# Side-chain changes in a minibinder against a YceI family protein

The starting design was an 81-residue helical minibinder that laid its first two helices, and the loop between them, across the strands of a YceI family protein.

Target sequence: MRFTSNVKVTGMKASKGQMENGTSFDSTKAYTETPLDDSKGTAKGFAVAEFTLGTSAEFDKYKHLPFPFEAAADLELVTNGKTQKTVMHSLKPVEMSRPAKAG

Starting binder: GDAEVRELLRLARIMRRQRFSSEMLRDAAPAFARHAARVFGVDDDEQERFVAALQRAAERSPEEMYRVRDRYLRRKIRERQ

The predicted pose of the binder on its target:
Amino acid sequence: MRFTSNVKVTGMKASKGQMENGTSFDSTKAYTETPLDDSKGTAKGFAVAEFTLGTSAEFDKYKHLPFPFEAAADLELVTNGKTQKTVMHSLKPVEMSRPAKAG
Amino acid sequence: GDAEVRELLRLARIMRRQRFSSEMLRDAAPAFARHAARVFGVDDDEQERFVAALQRAAERSPEEMYRVRDRYLRRKIRERQ
Repeated sequence: MRFTSNVKVTGMKASKGQMENGTSFDSTKAYTETPLDDSKGTAKGFAVAEFTLGTSAEFDKYKHLPFPFEAAADLELVTNGKTQKTVMHSLKPVEMSRPAKAG
Repeated sequence: GDAEVRELLRLARIMRRQRFSSEMLRDAAPAFARHAARVFGVDDDEQERFVAALQRAAERSPEEMYRVRDRYLRRKIRERQ
């Protein structure tokens, strides 16, 4: 199931290595701002949602941007076999994550 | 079949676990409803009504969207039996 949505990216982390049992890991994770459910008057503010954005190499494409930044995210929920995860295929930063002009 | 229903339920669980914002849930609603329409064989009018119901619920809160979604899925599963 694939869709596009706007997100506010608050952080990213690249991880690459090998576990003691020989299992490899190689990922970039993107962290986005998610409003807490305040419909009951028992919460305010934001939580963080985590998405996998490919391998650790993906971080290099974004690491020079000022954080936080707003972006259009291309998202997919994957449920093939025993795989159950949310994949972020791309981020396209929008112009106004940080105002660069008089205003 | 039952395998497609189990997959749809897994998608629903991922959406809750991932803690999508109301905006993300609204944007995901058409894709989820299309998946459900394929599994249950519903017509385009029912699919469009389901999208609208999910999107209205998401505008209120993530929890309302999950409630509306899950109530619909339970009803459709019962109708298959």

Every structure and outcome here came from prediction, and none was measured.

Helix 1 set L11 and I14 against target L77 and T79, while its Q18 hydrogen-bonded to target T86 and the backbone of target E50. In the loop, the backbone of R19 bonded to target T34, and F20 lay among target F3, F51, L77 and T86. Helix 2 placed M24 against target V7 and F51, D27 at target S5 and A28 on target F3, with A31, F32 and H35 gathered around target M1.

## The two helices over the target's strands

Round 1 combined L11->K, Q18->N and F32->E, and it ranked lower than the start. K11 still lay against target L77 and T79 but no longer touched target M1. The shorter N18 kept the hydrogen bond to target T86 while losing target E50 and F51, and E32 put a carboxylate against target M1 where an aromatic ring had been. Two new charges on a mostly nonpolar patch were a plausible cost, though no mutation was tested separately.

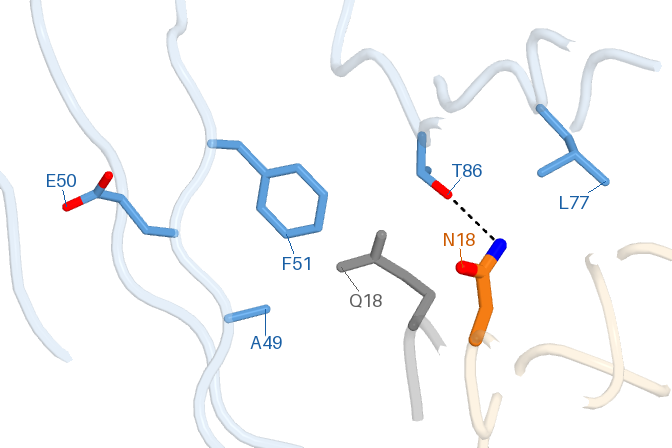
Q18->N near target E50, F51 and T86, with the old side chain in gray, the new one in orange and target residues in blue. The close-ups each come from a single predicted structure, whose polar contacts are dashed; the text follows the consensus of the predictions, so the two can differ.

In round 2, Q18->W, M24->W and F32->L scored far below the start. The variant could not be placed reliably on the target, so there were no new contacts to read. Q18 and M24 had both rested on target F51, and two tryptophans may have been too bulky for that space. The start remained the working design.

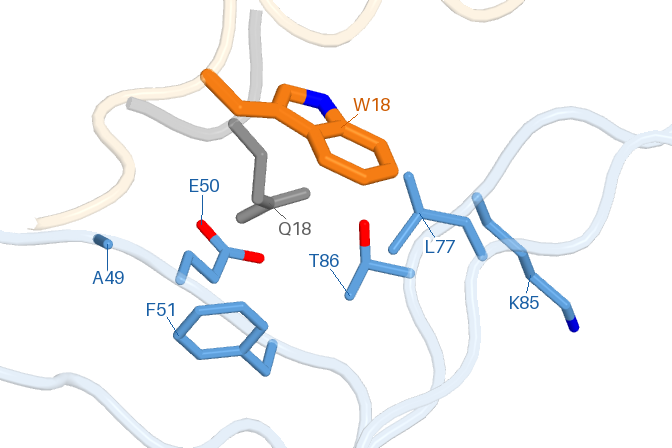
Q18->W, with the variant laid onto the earlier pose, near target E50, F51, L77 and T86.

Round 3 made the single mutation A28->V in helix 2, and the predicted effect was positive. Valine sat on target F3, as alanine had, and its two extra methyl groups probably filled the space against the ring more completely. Elsewhere, binder I14 reached target K85 and binder E23 reached target N6, while M15 left target M1 and Q18 lost its hydrogen bond to target T86. V28 was carried forward.

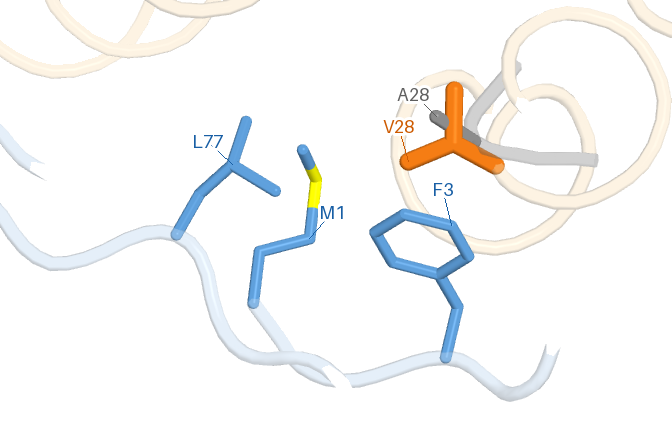
A28->V beside target M1, F3 and L77.

Round 4 brought A31->Q, A52->R, E63->A and M65->R, which together scored above the working design. In helix 2, Q31 kept the contact with target M1. Positions 52 in helix 3 and 65 in helix 4 had no lasting target contact before or after. E63, also in helix 4, had held a negative charge near target D37, whereas A63 only grazed target D37 and S39.

Relief of that repulsion was a reasonable explanation, but it could not be separated from the other changes. Binder M24 also gained target L75, and binder P62 gained target P35. All four mutations entered the working design.

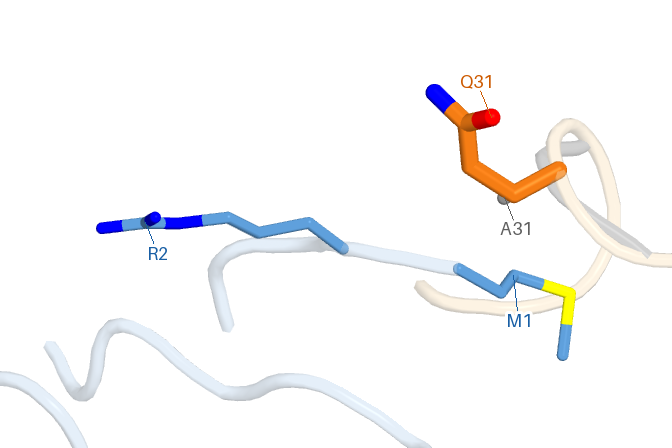
A31->Q beside target M1 and R2.

The predicted effect of round 5, with L11->I, E23->Q, M24->L and Q31->A, was strongly negative. M24 had reached target F3, F51 and L75 and made a backbone hydrogen bond to target S5. Leucine kept only target F3, which suggested that a branched side chain could not follow methionine's longer, flexible path. I11 lost target T79, Q23 merely brushed target S5 and N6, and A31 stayed on target M1. The unchanged Q18 also came away from target E50 and F51, so the losses spanned both helices.

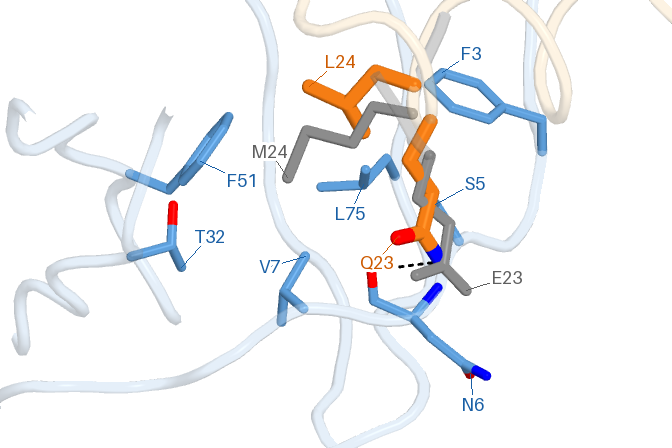
M24->L and E23->Q among target F3, S5, N6, F51 and L75.

Round 6 tried M15->I alone in helix 1 and ranked lower. Both side chains touched target L77, so the local contact did not explain the result. Farther off, binder R19, M24 and P62 lost their packing against target T34, L75 and P35, respectively. Isoleucine branches close to the backbone and may have shifted how the helix was seated.

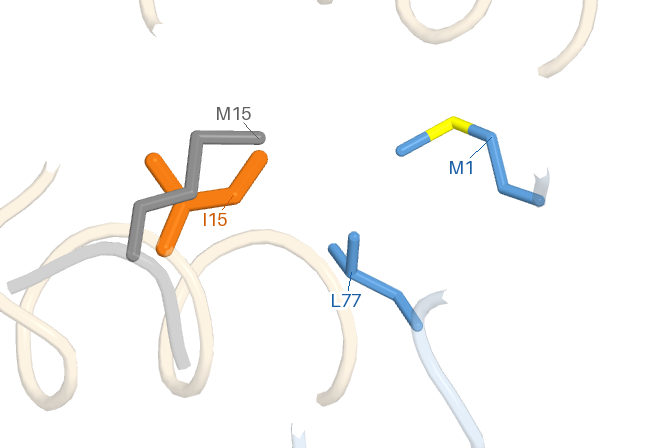
M15->I beside target M1 and L77.

## Helix 2 and the loop leading into it

Round 7 changed only D27->L and scored far below the working design. Aspartate had rested against target S5 and hydrogen-bonded to it, and with leucine the binder had no dependable placement. Leucine is similar in shape, but its side chain cannot form a hydrogen bond. The likely lesson was that this polar contact helped hold helix 2 in register along the target's first strand.

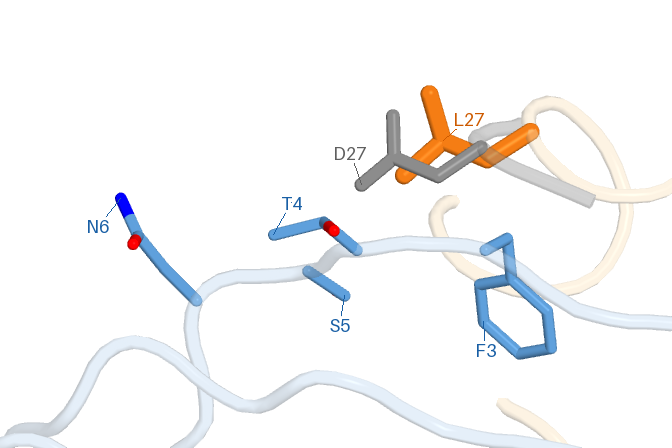
D27->L near target F3, T4, S5 and N6.

With F20->N, E23->R, D27->F and Q31->F, round 8 ranked far lower. The modelled complex was too uncertain to show new contacts. The mutations removed the loop's aromatic ring from target F3, L77 and T86, reversed a charge beside target N6, and introduced rings at positions that had faced target S5 and M1. Given round 7, losing D27 might have been enough by itself.

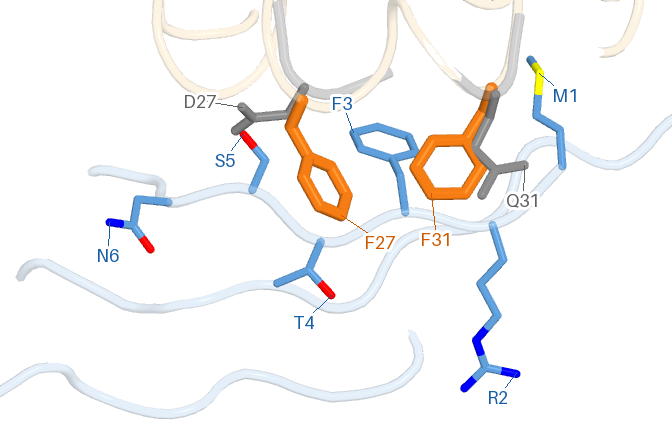
D27->F and Q31->F, with the variant laid onto the earlier pose, along target M1 through N6.

Round 9 introduced R10->S in helix 1 with R19->T and S21->Y in the loop, for a large negative predicted effect. S10 made new hydrogen bonds to target T79 and Q84. Y21, replacing a serine that had hardly met the target, bonded to the backbone of target N6 and leaned on target P35. However, T19 lost the backbone bond to target T34, Q18 left target E50 and F51, and F20 left target T86. The added bonds apparently did not make up for disturbing the loop and its neighbours.

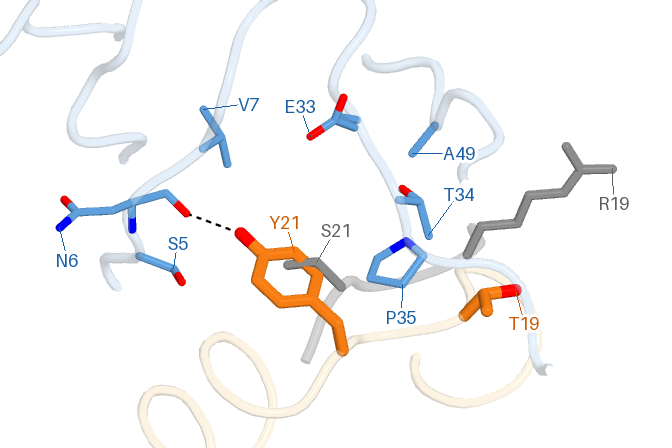
S21->Y and R19->T near target N6, E33, T34 and P35.

In round 10, R19->L, F20->H, E23->T and Q31->E scored far below the working design. The two loop positions effectively traded places: L19 moved onto target F3 and L77, where F20 had been, and H20 moved to target T34. The backbone bond to target T34 disappeared. T23 only skimmed target S5 and N6, while E31 remained on target M1. One reading was that the nonpolar patch drew in the nearest hydrophobic side chain at the expense of the loop's original arrangement.

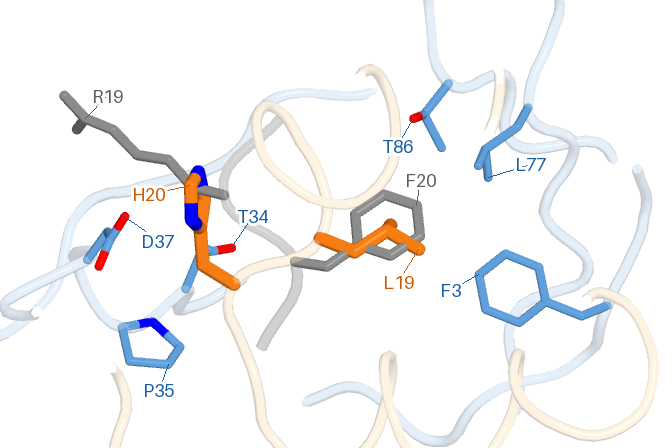
R19->L and F20->H, with the old binder laid onto the new pose, near target F3, T34, L77 and T86.

Round 11 combined Q18->M, F20->I and D27->E, and it ranked far lower. M18 touched target T86 but lost target E50 and F51. I20, though hydrophobic, left the phenylalanine's site and made only glancing contact with target T34. E27 kept the charge but lost the bond to target S5, and a new bond from binder Q31 to the backbone of target R2 did not rescue the set. Shape and length seemed to matter as well as chemical class.

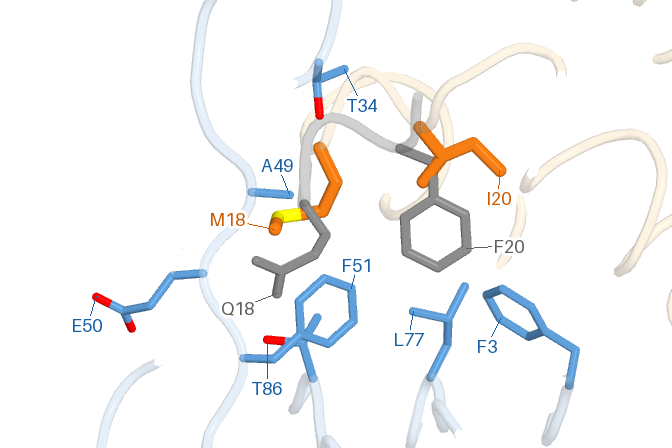
Q18->M and F20->I among target F3, T34, F51, L77 and T86.

For round 12, the mutations were R10->I, M24->D and V28->S, and the predicted effect was sharply negative. No trustworthy docking emerged. In the working design, M24 had covered target F3, F51 and L75, V28 had covered target M1 and F3, and R10 had touched target Q84. A carboxylate and a small hydroxyl side chain were probably poor substitutes on the nonpolar face of helix 2.

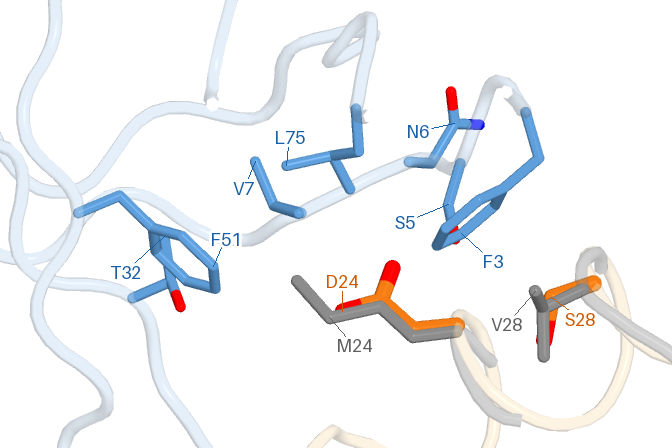
M24->D and V28->S, with the variant laid onto the earlier pose, near target F3, S5, F51 and L75.

## Helix 1 and its neighbours

Round 13 tested L11->V, Q18->M and R67->P, which scored far below the working design. The binder's position was left unresolved. Valine shortened a side chain that had spanned target M1, L77 and T79, and methionine removed the amide that had bonded to target E50. R67 had scarcely met target S39, but a proline there could have disrupted helix 4 itself.

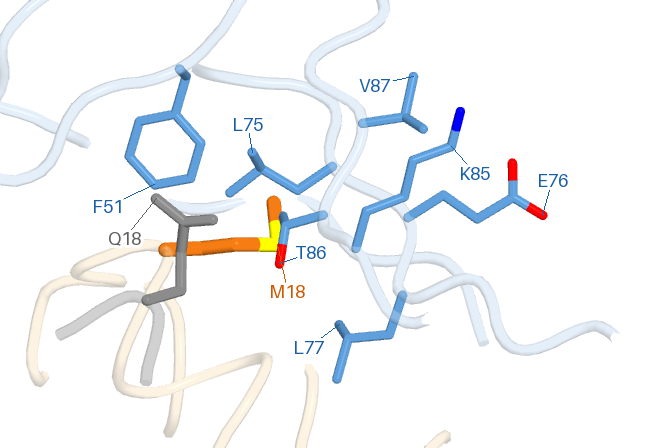
Q18->M, with the variant laid onto the earlier pose, near target F51, L75, L77 and T86.

R10->T, R19->I and D27->L made up round 14, which ranked far lower. Again the model settled on no reliable arrangement. The original residues had contacted target Q84, T34 and S5, respectively. Because D27->L had produced the same kind of outcome alone, this round said little about the other two mutations.

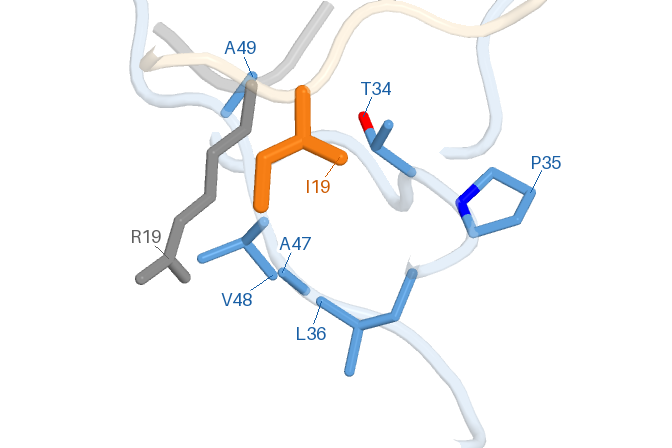
R19->I near target T34, P35, V48 and A49.

Round 15 made R10->Q, L11->I, V28->A and A63->S, with a negative predicted effect. Q10 added target T79 to its contact with target Q84, and S63 stayed at the margin near target S39. I11 kept only target M1, while A28 kept target F3 and lost target M1. Undoing the valine from round 3 probably contributed, and isoleucine at 11 again covered less of the target than leucine had.

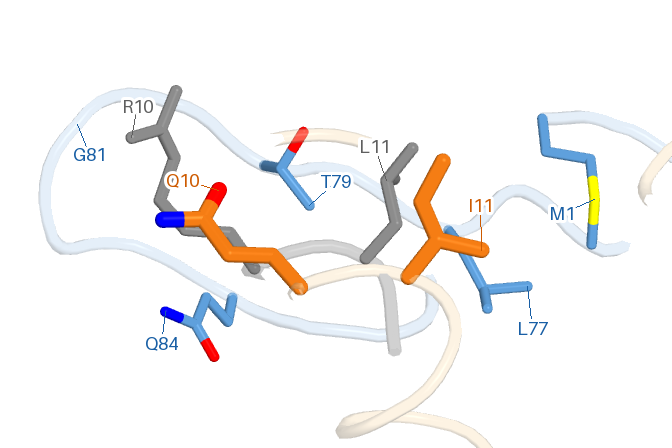
L11->I and R10->Q near target M1, L77, T79 and Q84.

Round 16 combined R10->M, Q18->D and E59->A, and it ranked higher than the working design. M10 lay across target T79 and Q84, where arginine had touched only the latter, and binder E7 regained a hydrogen bond to target T79. D18 gave up target E50 and F51 and instead bonded to both the backbone and side chain of target T86. Position 59 in helix 3 made no persistent contact either way.

A short carboxylate can accept hydrogen bonds from a backbone NH and a threonine hydroxyl together, which may have suited this site, though the gain belonged to the whole set. The bond to target E50, lost in several lower-ranking variants, proved dispensable here. All three mutations were kept.

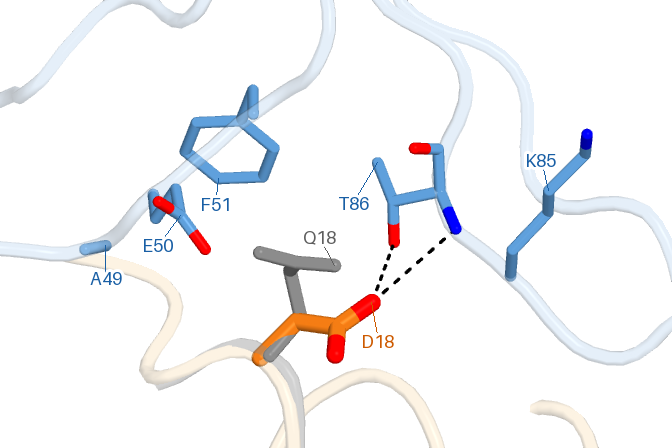
Q18->D near target E50, F51, K85 and T86.

In round 17, M10->H, I14->S, D27->S and V28->M scored far below the new working design. H10 shifted from target Q84 toward target G81 and K82. S14 lost target L77, as did the unchanged M15, and binder E7 and L11 both lost target T79. S27 exchanged the bond to target S5 for one to the backbone of target T4, while M28 still touched target M1 and F3. Thinner cover over target L77 and the loss of the aspartate were both plausible causes.

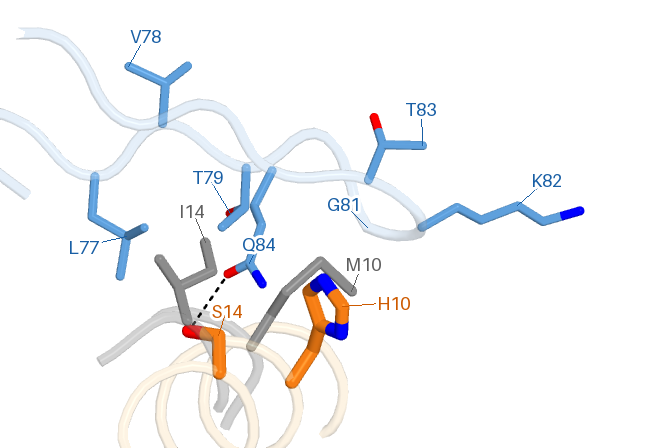
I14->S and M10->H near target L77, T79, G81, K82 and Q84.

## The interface as a whole

The best design came from round 16 and ranked far higher than the start, with a confidently predicted interface. It carried R10->M, Q18->D, A28->V, A31->Q, A52->R, E59->A, E63->A and M65->R.

Final binder: GDAEVRELLMLARIMRRDRFSSEMLRDVAPQFARHAARVFGVDDDEQERFVRALQRAAARSPAERYRVRDRYLRRKIRERQ

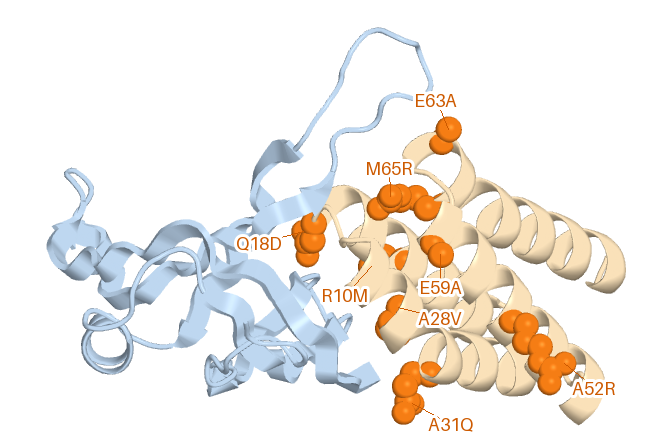
The final complex, with the target in pale blue, the binder in pale orange and side chains that differ from the start as orange spheres.

The predictions favored close-fitting hydrophobic cover over target M1, F3, F51, L75 and L77. On the binder, that meant L11, I14 and M15 in helix 1, phenylalanine at 20, a long, flexible methionine at 24, valine at 28 and F32 beside target M1. Single mutations supported valine over alanine at 28 and methionine over isoleucine at 15, while the other preferences were inferred from combined changes.

Around that patch, the predictions favored well-placed hydrogen bonds: binder D27 to target S5, D18 to target T86, the backbone of R19 to target T34, and E7 to target T79. The evidence was most direct for D27. Methionine at 10 and an uncharged residue at 63, near target D37, each came with a higher-ranking set.

For better predicted binding, the changes to avoid were replacing D27 or F20, putting charged or small polar residues on the hydrophobic face, swapping the methionines at 15 and 24 for branched side chains, and adding peripheral contacts at the cost of the loop's hold on the target.